# Changing a minibinder against a Pyrodictiaceae nucleotidyltransferase domain

An aspartate on a strand marks this site, with further acidic residues around it and a largely hydrophobic patch alongside. The target is a polymerase beta nucleotidyltransferase domain-containing protein from Pyrodictiaceae, possibly just one domain of it. All structures and binding effects here are computational predictions, not measurements.

Target sequence: MAALASRRLLSRRLLGLLARVPWRSLGVRWVLVFGGLARRGVGGDVDLLVMPGPRIIEGMGPLWRIELAGLVAEELELDWGLVDVVDARDAPCPVVFDAWRHGVMVYEEEPGMARDWLLVRVSICSDYELAVKRLGVEQAALGAARRRWPR

Starting binder: MREEYLKAKRELFEILRELLASGDYPPDIREELVQKIALLSDRLYEMKIRDASDEAVEAALRQFLEEYDEIEDKAERSGGGGGRRRRRRRRRRR

Here is the predicted structure of the unmutated complex.
């Protein structure tokens, strides 16, 4: 009972702190939590799937993911290594599936943006998995070791 | 493998903080250093999701540090040898 209550309190506390990050002013379009924190409500790592807008890219440059991760870690009073920011535009399919199934919304520029985007990406990722199966799985798997998820 | 990943990220963050505090580099060299940092960040995350070995993470960090040092050395050669800096990068060697 105490452990379960603690897990819920930590999750609500962390989400509350995440909501204090000035996502709109930074020029982020939407943010969700995925990974262990999203699935179980507790965990040491904070994994964020972030859709950048032009302002954060211009403002922070090519290191915007690292700088945003640092800003979030400071807000949460965590070791910087415990926060990972994934650019939604480049998200690997396992991340897309996890975010779709278990993601916890932190911020949206407009309601439904993240859901609509993820629905399209889940479709693409599902088709990619079927194509790999149809085209000779053992050969495709060896070839895919040199490539990331195609966009 | 989580321990080596966290160590590599901490070192990467320290290097980024030093770069942001520095005004000593020509713009083209600074851009090269920024690109190396971004590339390591992407590589480390990819290794995390693939559950790469500790040895692979250590090797990636070591390669980055060597390449980063080479870029910094180009800046010192361009500055006519005036940039006599204390090496803060004496880690990650055995």
């Amino acid at each position: 009972m105490a452990a379960l209550a603690s897990r819920r309190l930590l999750s609500r506390r962390l989400l509350g702190l995440l909501a204090r990050v000035p996502w709109r002013s930074l020029g982020v379009r939407w943010v969700l939590v995925f990974g262990g924190l999203a699935r179980r409500g507790v965990g040491g790592d904070v994994d964020l799937l972030v859709m950048p807008g032009p302002r954060i890219i211009e403002g922070m440059g090519p290191l915007w993911r690292i700088e945003l991760a640092g800003l979030v870690a400071e807000e949460l009073e965590l070791d910087w290594g415990l926060v990972d920011v994934v650019d939604a535009r480049d998200a690997p399919c396992p991340v897309v599936f996890d975010a779709w199934r278990h993601g916890v919304m932190v911020y949206e520029e407009e309601p439904g943006m993240a859901r609509d985007w993820l629905l399209v990406r889940v479709s693409i990722c599902s088709d990619y998995e079927l194509a790999v199966k149809r085209l000779g799985v053992e050969q495709a798997a060896l070839g895919a070791a040199r490539r990331r998820w195609p966009r | 493998m989580r321990e080596e990943y966290l160590k590599a990220k901490r070192e990467l963050f320290e290097i980024l903080r030093e770069l942001l505090a520095s005004g000593d580099y020509p713009p083209d060299i600074r851009e090269e250093l920024v690109q190396k940092i971004a590339l390591l960040s992407d590589r480390l995350y990819e290794m995390k999701i693939r559950d790469a070995s500790d040895e692979a993470v250590e090797a990636a960090l070591r390669q980055f540090l060597e390449e980063y040092d080479e870029i910094e050395d180009k800046a010192e050669r361009s500055g006519g040898g005036g940039g006599r800096r204390r090496r803060r990068r004496r880690r990650r060697r055995r």

The 94-residue binder engages through its first two helices. Its Y5, K9, Y45 and K48 surround that aspartate, target D84, while its F13, L16 and S41 rest against target I66. Every change is made to the binder, starting from the best design so far.

## Step 1: E46K + K48R

On helix 2, E46 has no lasting target contact, while K48 forms salt bridges with target D47 and D84. The predicted outcome for binding is a decline, so neither change is kept.

R48 retains those bridges, but binder D42 loses its own to target R65. The added positive charge may disturb that pairing, though neither change is tested alone.

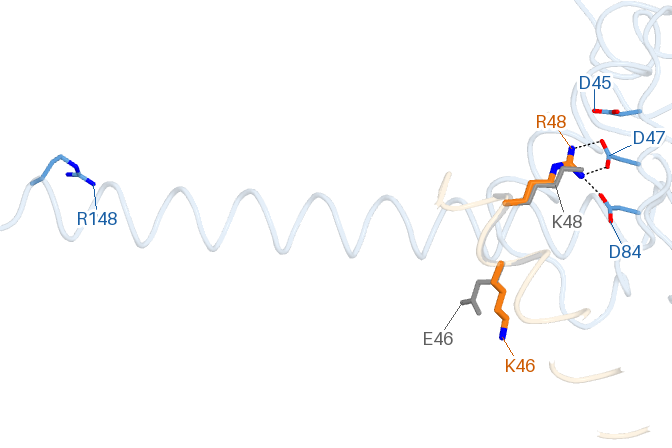
K48R and E46K with target D45, D47, D84 and R148; old side chains are gray, new ones orange and target residues blue. These views use one predicted model apiece and draw its polar contacts as dashes; the description keeps to bonds found in a majority of the models.

## Step 2: L6V

L6, on helix 1, lies against target G81 and L82. Should L6V be adopted, the target is expected to be held more tightly, and the change is carried forward.

Valine keeps the same partners, and binder Y5 now packs against target D84. The shorter side chain may let this end of the helix settle better.

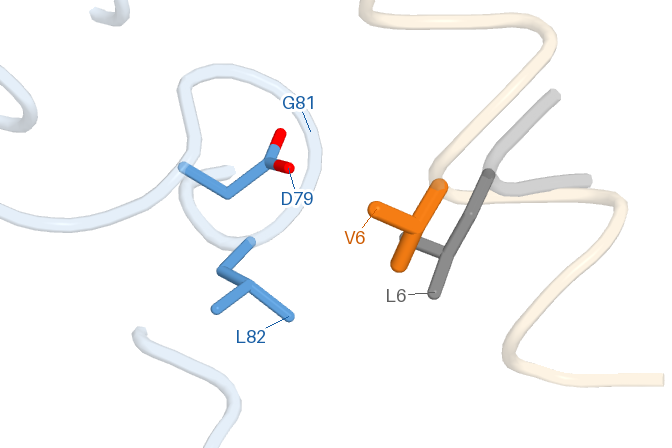
L6V with target D79, G81 and L82.

## Step 3: F13H + S41N

F13 on helix 1 touches target I66, A69 and W80, and S41 on helix 2 touches I66. With both changes present, predicted binding appears enhanced, and both stay.

H13 preserves the ring's packing and adds a hydrogen bond to the backbone of I66, which N41 also contacts. Binder K9 loses its hydrogen bond to the target V83 backbone. A ring that can also hydrogen-bond may suit this spot, but the credit belongs to the pair.

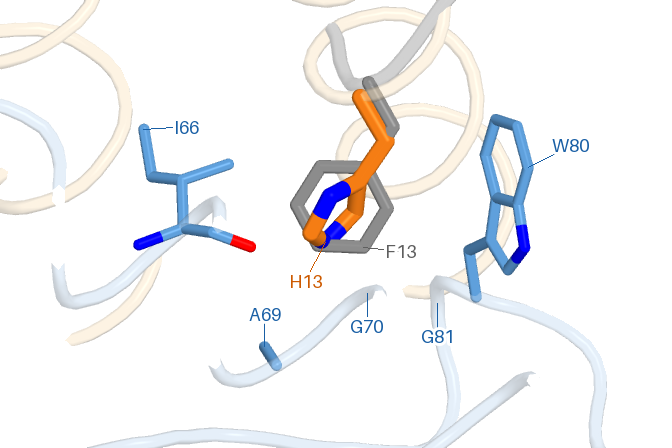
F13H with target I66, A69, G70, W80 and G81.

## Step 4: V6H + L20R + Y45D

On helix 1, V6 touches target G81 and L20 grazes E67; on helix 2, Y45 covers target D84, V86 and V95. Modelled binding is worse than that of the best design so far, and the set is dropped.

H6 hydrogen-bonds to target D45, and R20 forms a salt bridge with E67. The binder's new aspartate pairs with target R65, but gives up the tyrosine's packing and puts negative charge near D84. Those costs plausibly outweigh the new bonds.

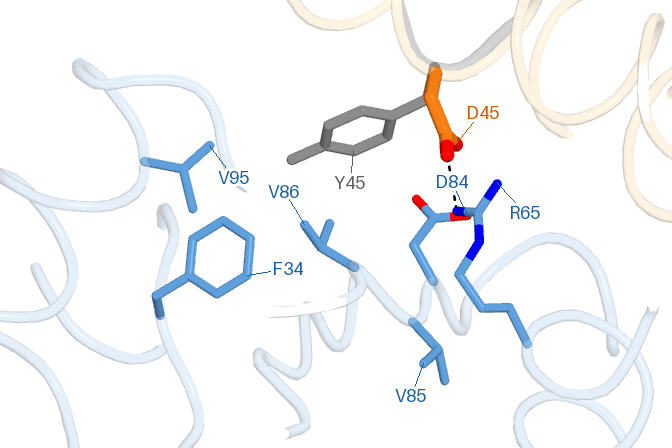
Y45D with target R65, D84, V86 and V95.

## Step 5: E14Q + I15T + L20K

Along helix 1, E14 brushes target W80, I15 has no stable partner, and L20 only just reaches target E67. The computed outcome for binding is an improvement, so all three changes are retained.

Q14 packs against W80, K20 lies along E67 and forms a salt bridge with it, and T15 stays clear. Binder K9 regains its bond to target V83. Matching the charge of E67 and removing a negative charge near an acidic site may both help.

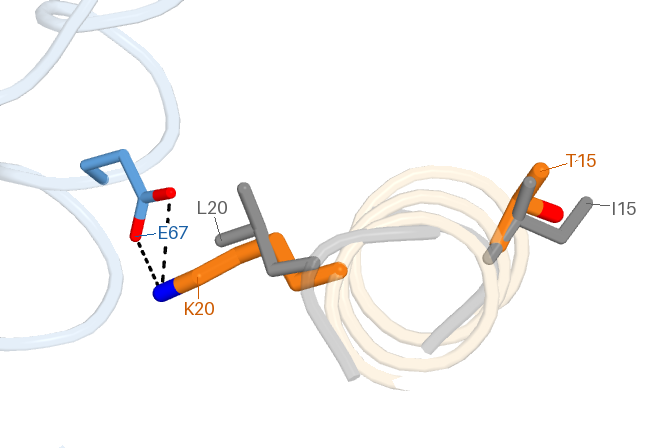
L20K and I15T with target E67.

## Step 6: G80A

Binder G80, on helix 3, makes no steady contact with the target. With G80A, the target is predicted to be held about equally tightly, and glycine stays. Alanine finds no partner either, which probably explains the result.

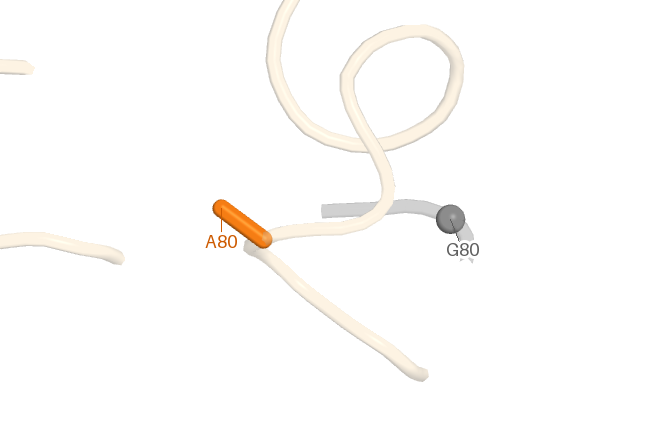
G80A, with the old binder laid onto the new pose and no target residue near enough to draw.

## Step 7: A38L + N41K

On helix 2, A38 grazes target L63 and N41 rests on I66. In the presence of these changes, modelled binding appears greatly diminished, and both are discarded.

L38 now packs against L63, while K41 touches target R65 and I66 and hydrogen-bonds to the V85 backbone. These added contacts do not explain the decline. Crowding, or a positive charge beside R65, might.

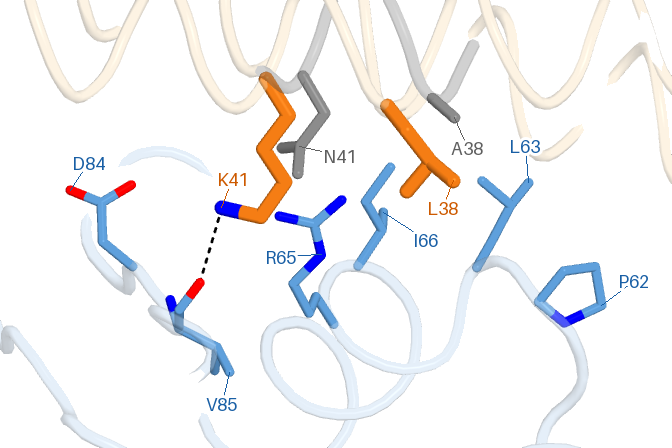
N41K and A38L with target L63, R65, I66 and V85.

## Step 8: H13K + E76R

H13 sits against target I66, A69 and W80, while E76 on helix 3 has no regular partner. Predicted binding falls below that of the best design so far, so neither change stays.

K13 keeps only W80, binder L16 and K20 stop packing against target E67, and R76 gains no contact. A flexible lysine seems to fill this space less well than a phenylalanine or histidine ring.

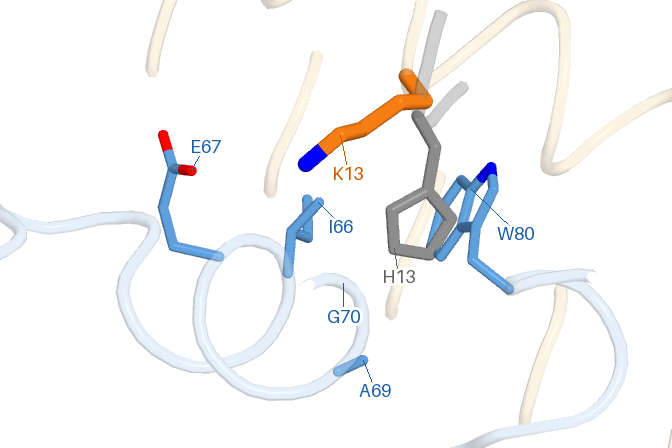
H13K with target I66, E67, A69, G70 and W80.

## Step 9: K9I + L16E

On helix 1, K9 touches target G81, hydrogen-bonds to the V83 backbone and pairs with D84. L16 lies across target L63, I66 and E67. The predicted outcome for binding is a steep decline, and the pair is rejected.

The variant cannot be placed reliably on the target, so its contacts are unknown. Either change could be responsible: isoleucine cannot supply lysine's polar bonds, and glutamate would bring negative charge to hydrophobic residues and E67.

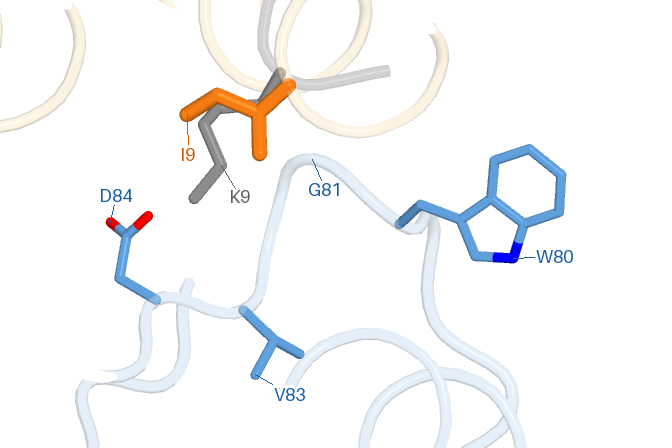
K9I, with the variant laid onto the earlier design's pose, beside target W80, G81, V83 and D84.

## Step 10: L16A + L19F + K74E

L16 contacts target L63, I66 and E67, whereas L19 on helix 1 and K74 on helix 3 have no lasting partners. Should these changes be adopted, the target is expected to be held about as tightly. They are not carried forward.

A16 merely brushes I66, but F19 reaches L63. The new ring may make up for the packing lost one helical turn away.

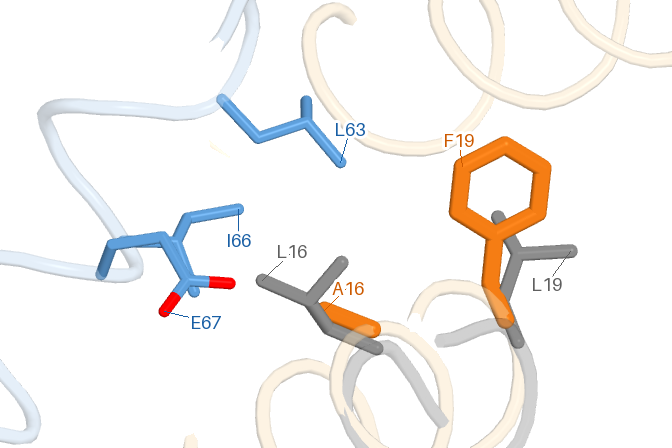
L16A and L19F with target L63, I66 and E67.

## Step 11: A38L + Y45S

A38 scarcely meets target L63, while Y45 spans target D84, V86 and V95. With this pair present, computed binding appears sharply diminished, and it is set aside.

L38 packs against target P62 and L63, but S45 holds on to nothing. Binder K9 loses its bond to target V83, and binder L12 its contact with I66. Losing the tyrosine is a likely cost, although A38L, shared with step 7, is also suspect.

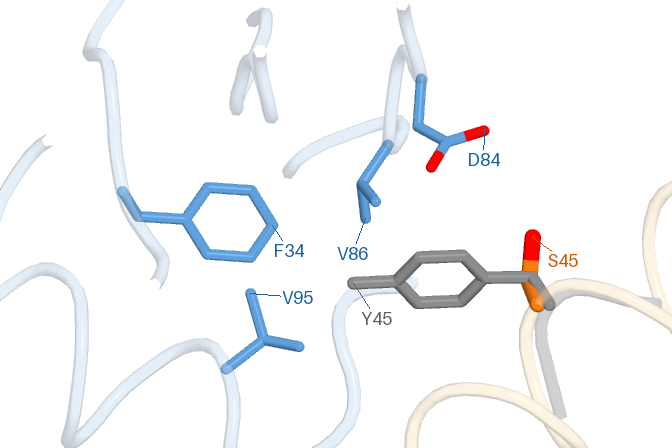
Y45S with target F34, D84, V86 and V95.

## Step 12: R2Q + L16I

R2, in the binder's opening loop, lightly touches target D45, and L16 rests on target L63, I66 and E67. Modelled binding is weaker than that of the best design so far, which stays unchanged.

Q2 has no steady partner, and I16 keeps L63 and I66 but misses E67. The K9 and L12 contacts lost in step 11 disappear again. Isoleucine branches close to the backbone and may shift the helix, though R2Q could contribute.

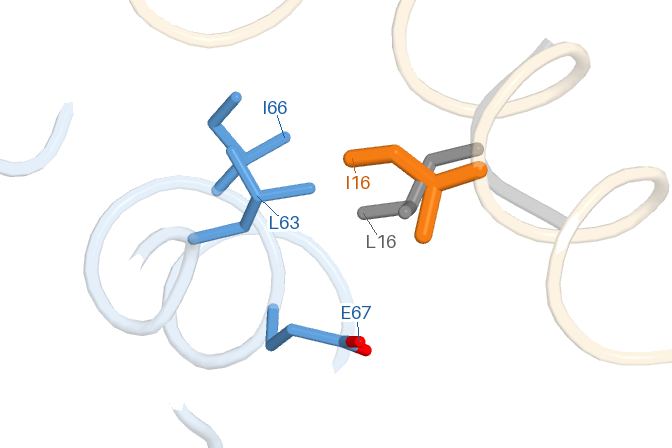
L16I with target L63, I66 and E67.

## Step 13: L12K + L16I

L12 on helix 1 shares target I66 with L16, which also touches L63 and E67. The outcome for predicted binding is a large decline, so both leucines stay.

K12 still meets I66, and I16 again misses E67. Binder H13 loses target A69, and binder K20 no longer packs against E67. The larger drop than in step 12 suggests that charge at position 12 sits poorly against hydrophobic I66.

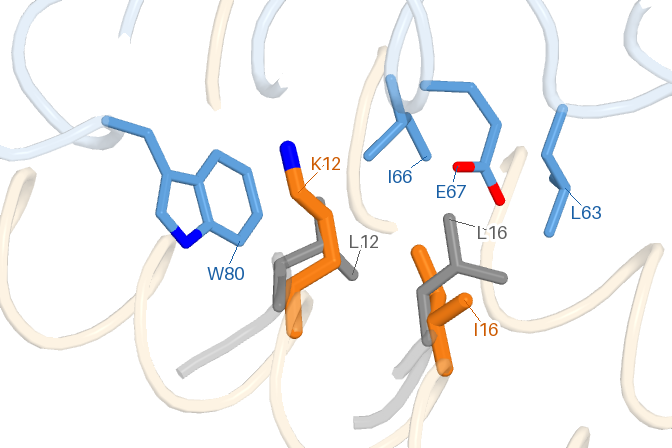
L16I and L12K with target L63, I66, E67 and W80.

## Step 14: E70A

Binder E70, on helix 3, has no persistent target contact. With E70A, the target is predicted to be held about as firmly, and the change is not kept. Alanine is likewise out of reach, consistent with this helix lying outside the interface.

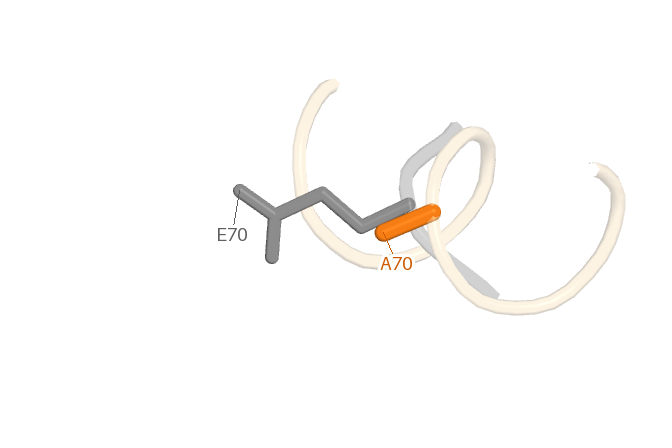
E70A, with no target residue near enough to draw.

## Step 15: K9G

K9 engages target G81, the V83 backbone and D84. In the presence of K9G, modelled binding appears much weaker, and lysine stays.

Glycine only grazes G81, and a new contact between binder V6 and target D79 does not compensate. This single change isolates the importance of K9, probably through its salt bridge and packing, although glycine may also loosen the helix.

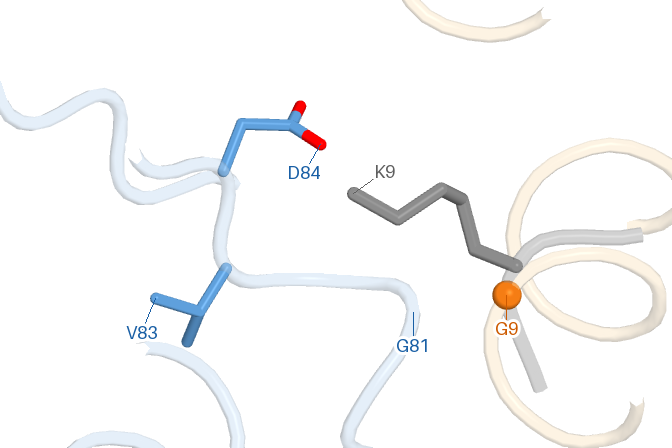
K9G with target G81, V83 and D84.

## The final design: L6V + F13H + E14Q + I15T + L20K + S41N

The best design overall comes from step 5. It is predicted to bind far better than the start, and its interface is modelled with confidence.

Final binder: MREEYVKAKRELHQTLRELKASGDYPPDIREELVQKIALLNDRLYEMKIRDASDEAVEAALRQFLEEYDEIEDKAERSGGGGGRRRRRRRRRRR

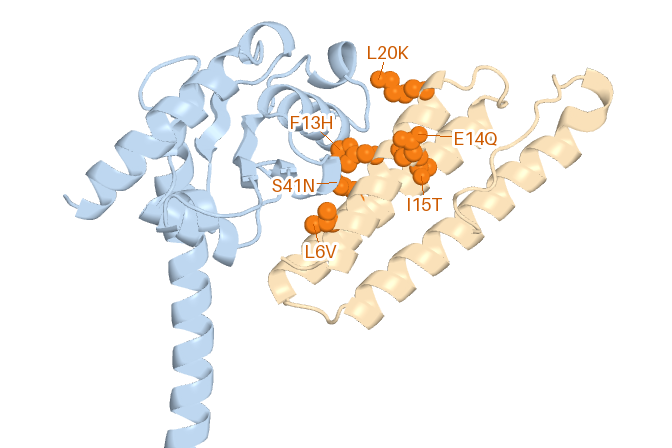
The final complex, with the target pale blue, the binder pale orange and side chains that differ from the start as orange spheres.

## What this target wants

Around the target's aspartates, the predictions favor positive side chains. Binder K9, paired with target D84, has the clearest support. In the final model, binder K48 bridges to target D45, D47 and D84, R10 to D79, and K20 to the glutamate E67. Target R65 takes an acidic partner, binder D42.

For packing, the predictions favor a compact valine at binder position 6, leucines at 12 and 16, a ring such as histidine at 13, and tyrosine at 45. Alanine at 16 appears tolerable in a set that includes F19. Binder V34 and I37 cover target L63 but are never varied.

The predictions argue against removing K9 and, less certainly because the changes come in groups, against charge at 12 or 16, isoleucine at 16, lysine at 13 or 41, bulk at 38, and a small or acidic residue at 45. The single changes on helix 3 make little predicted difference.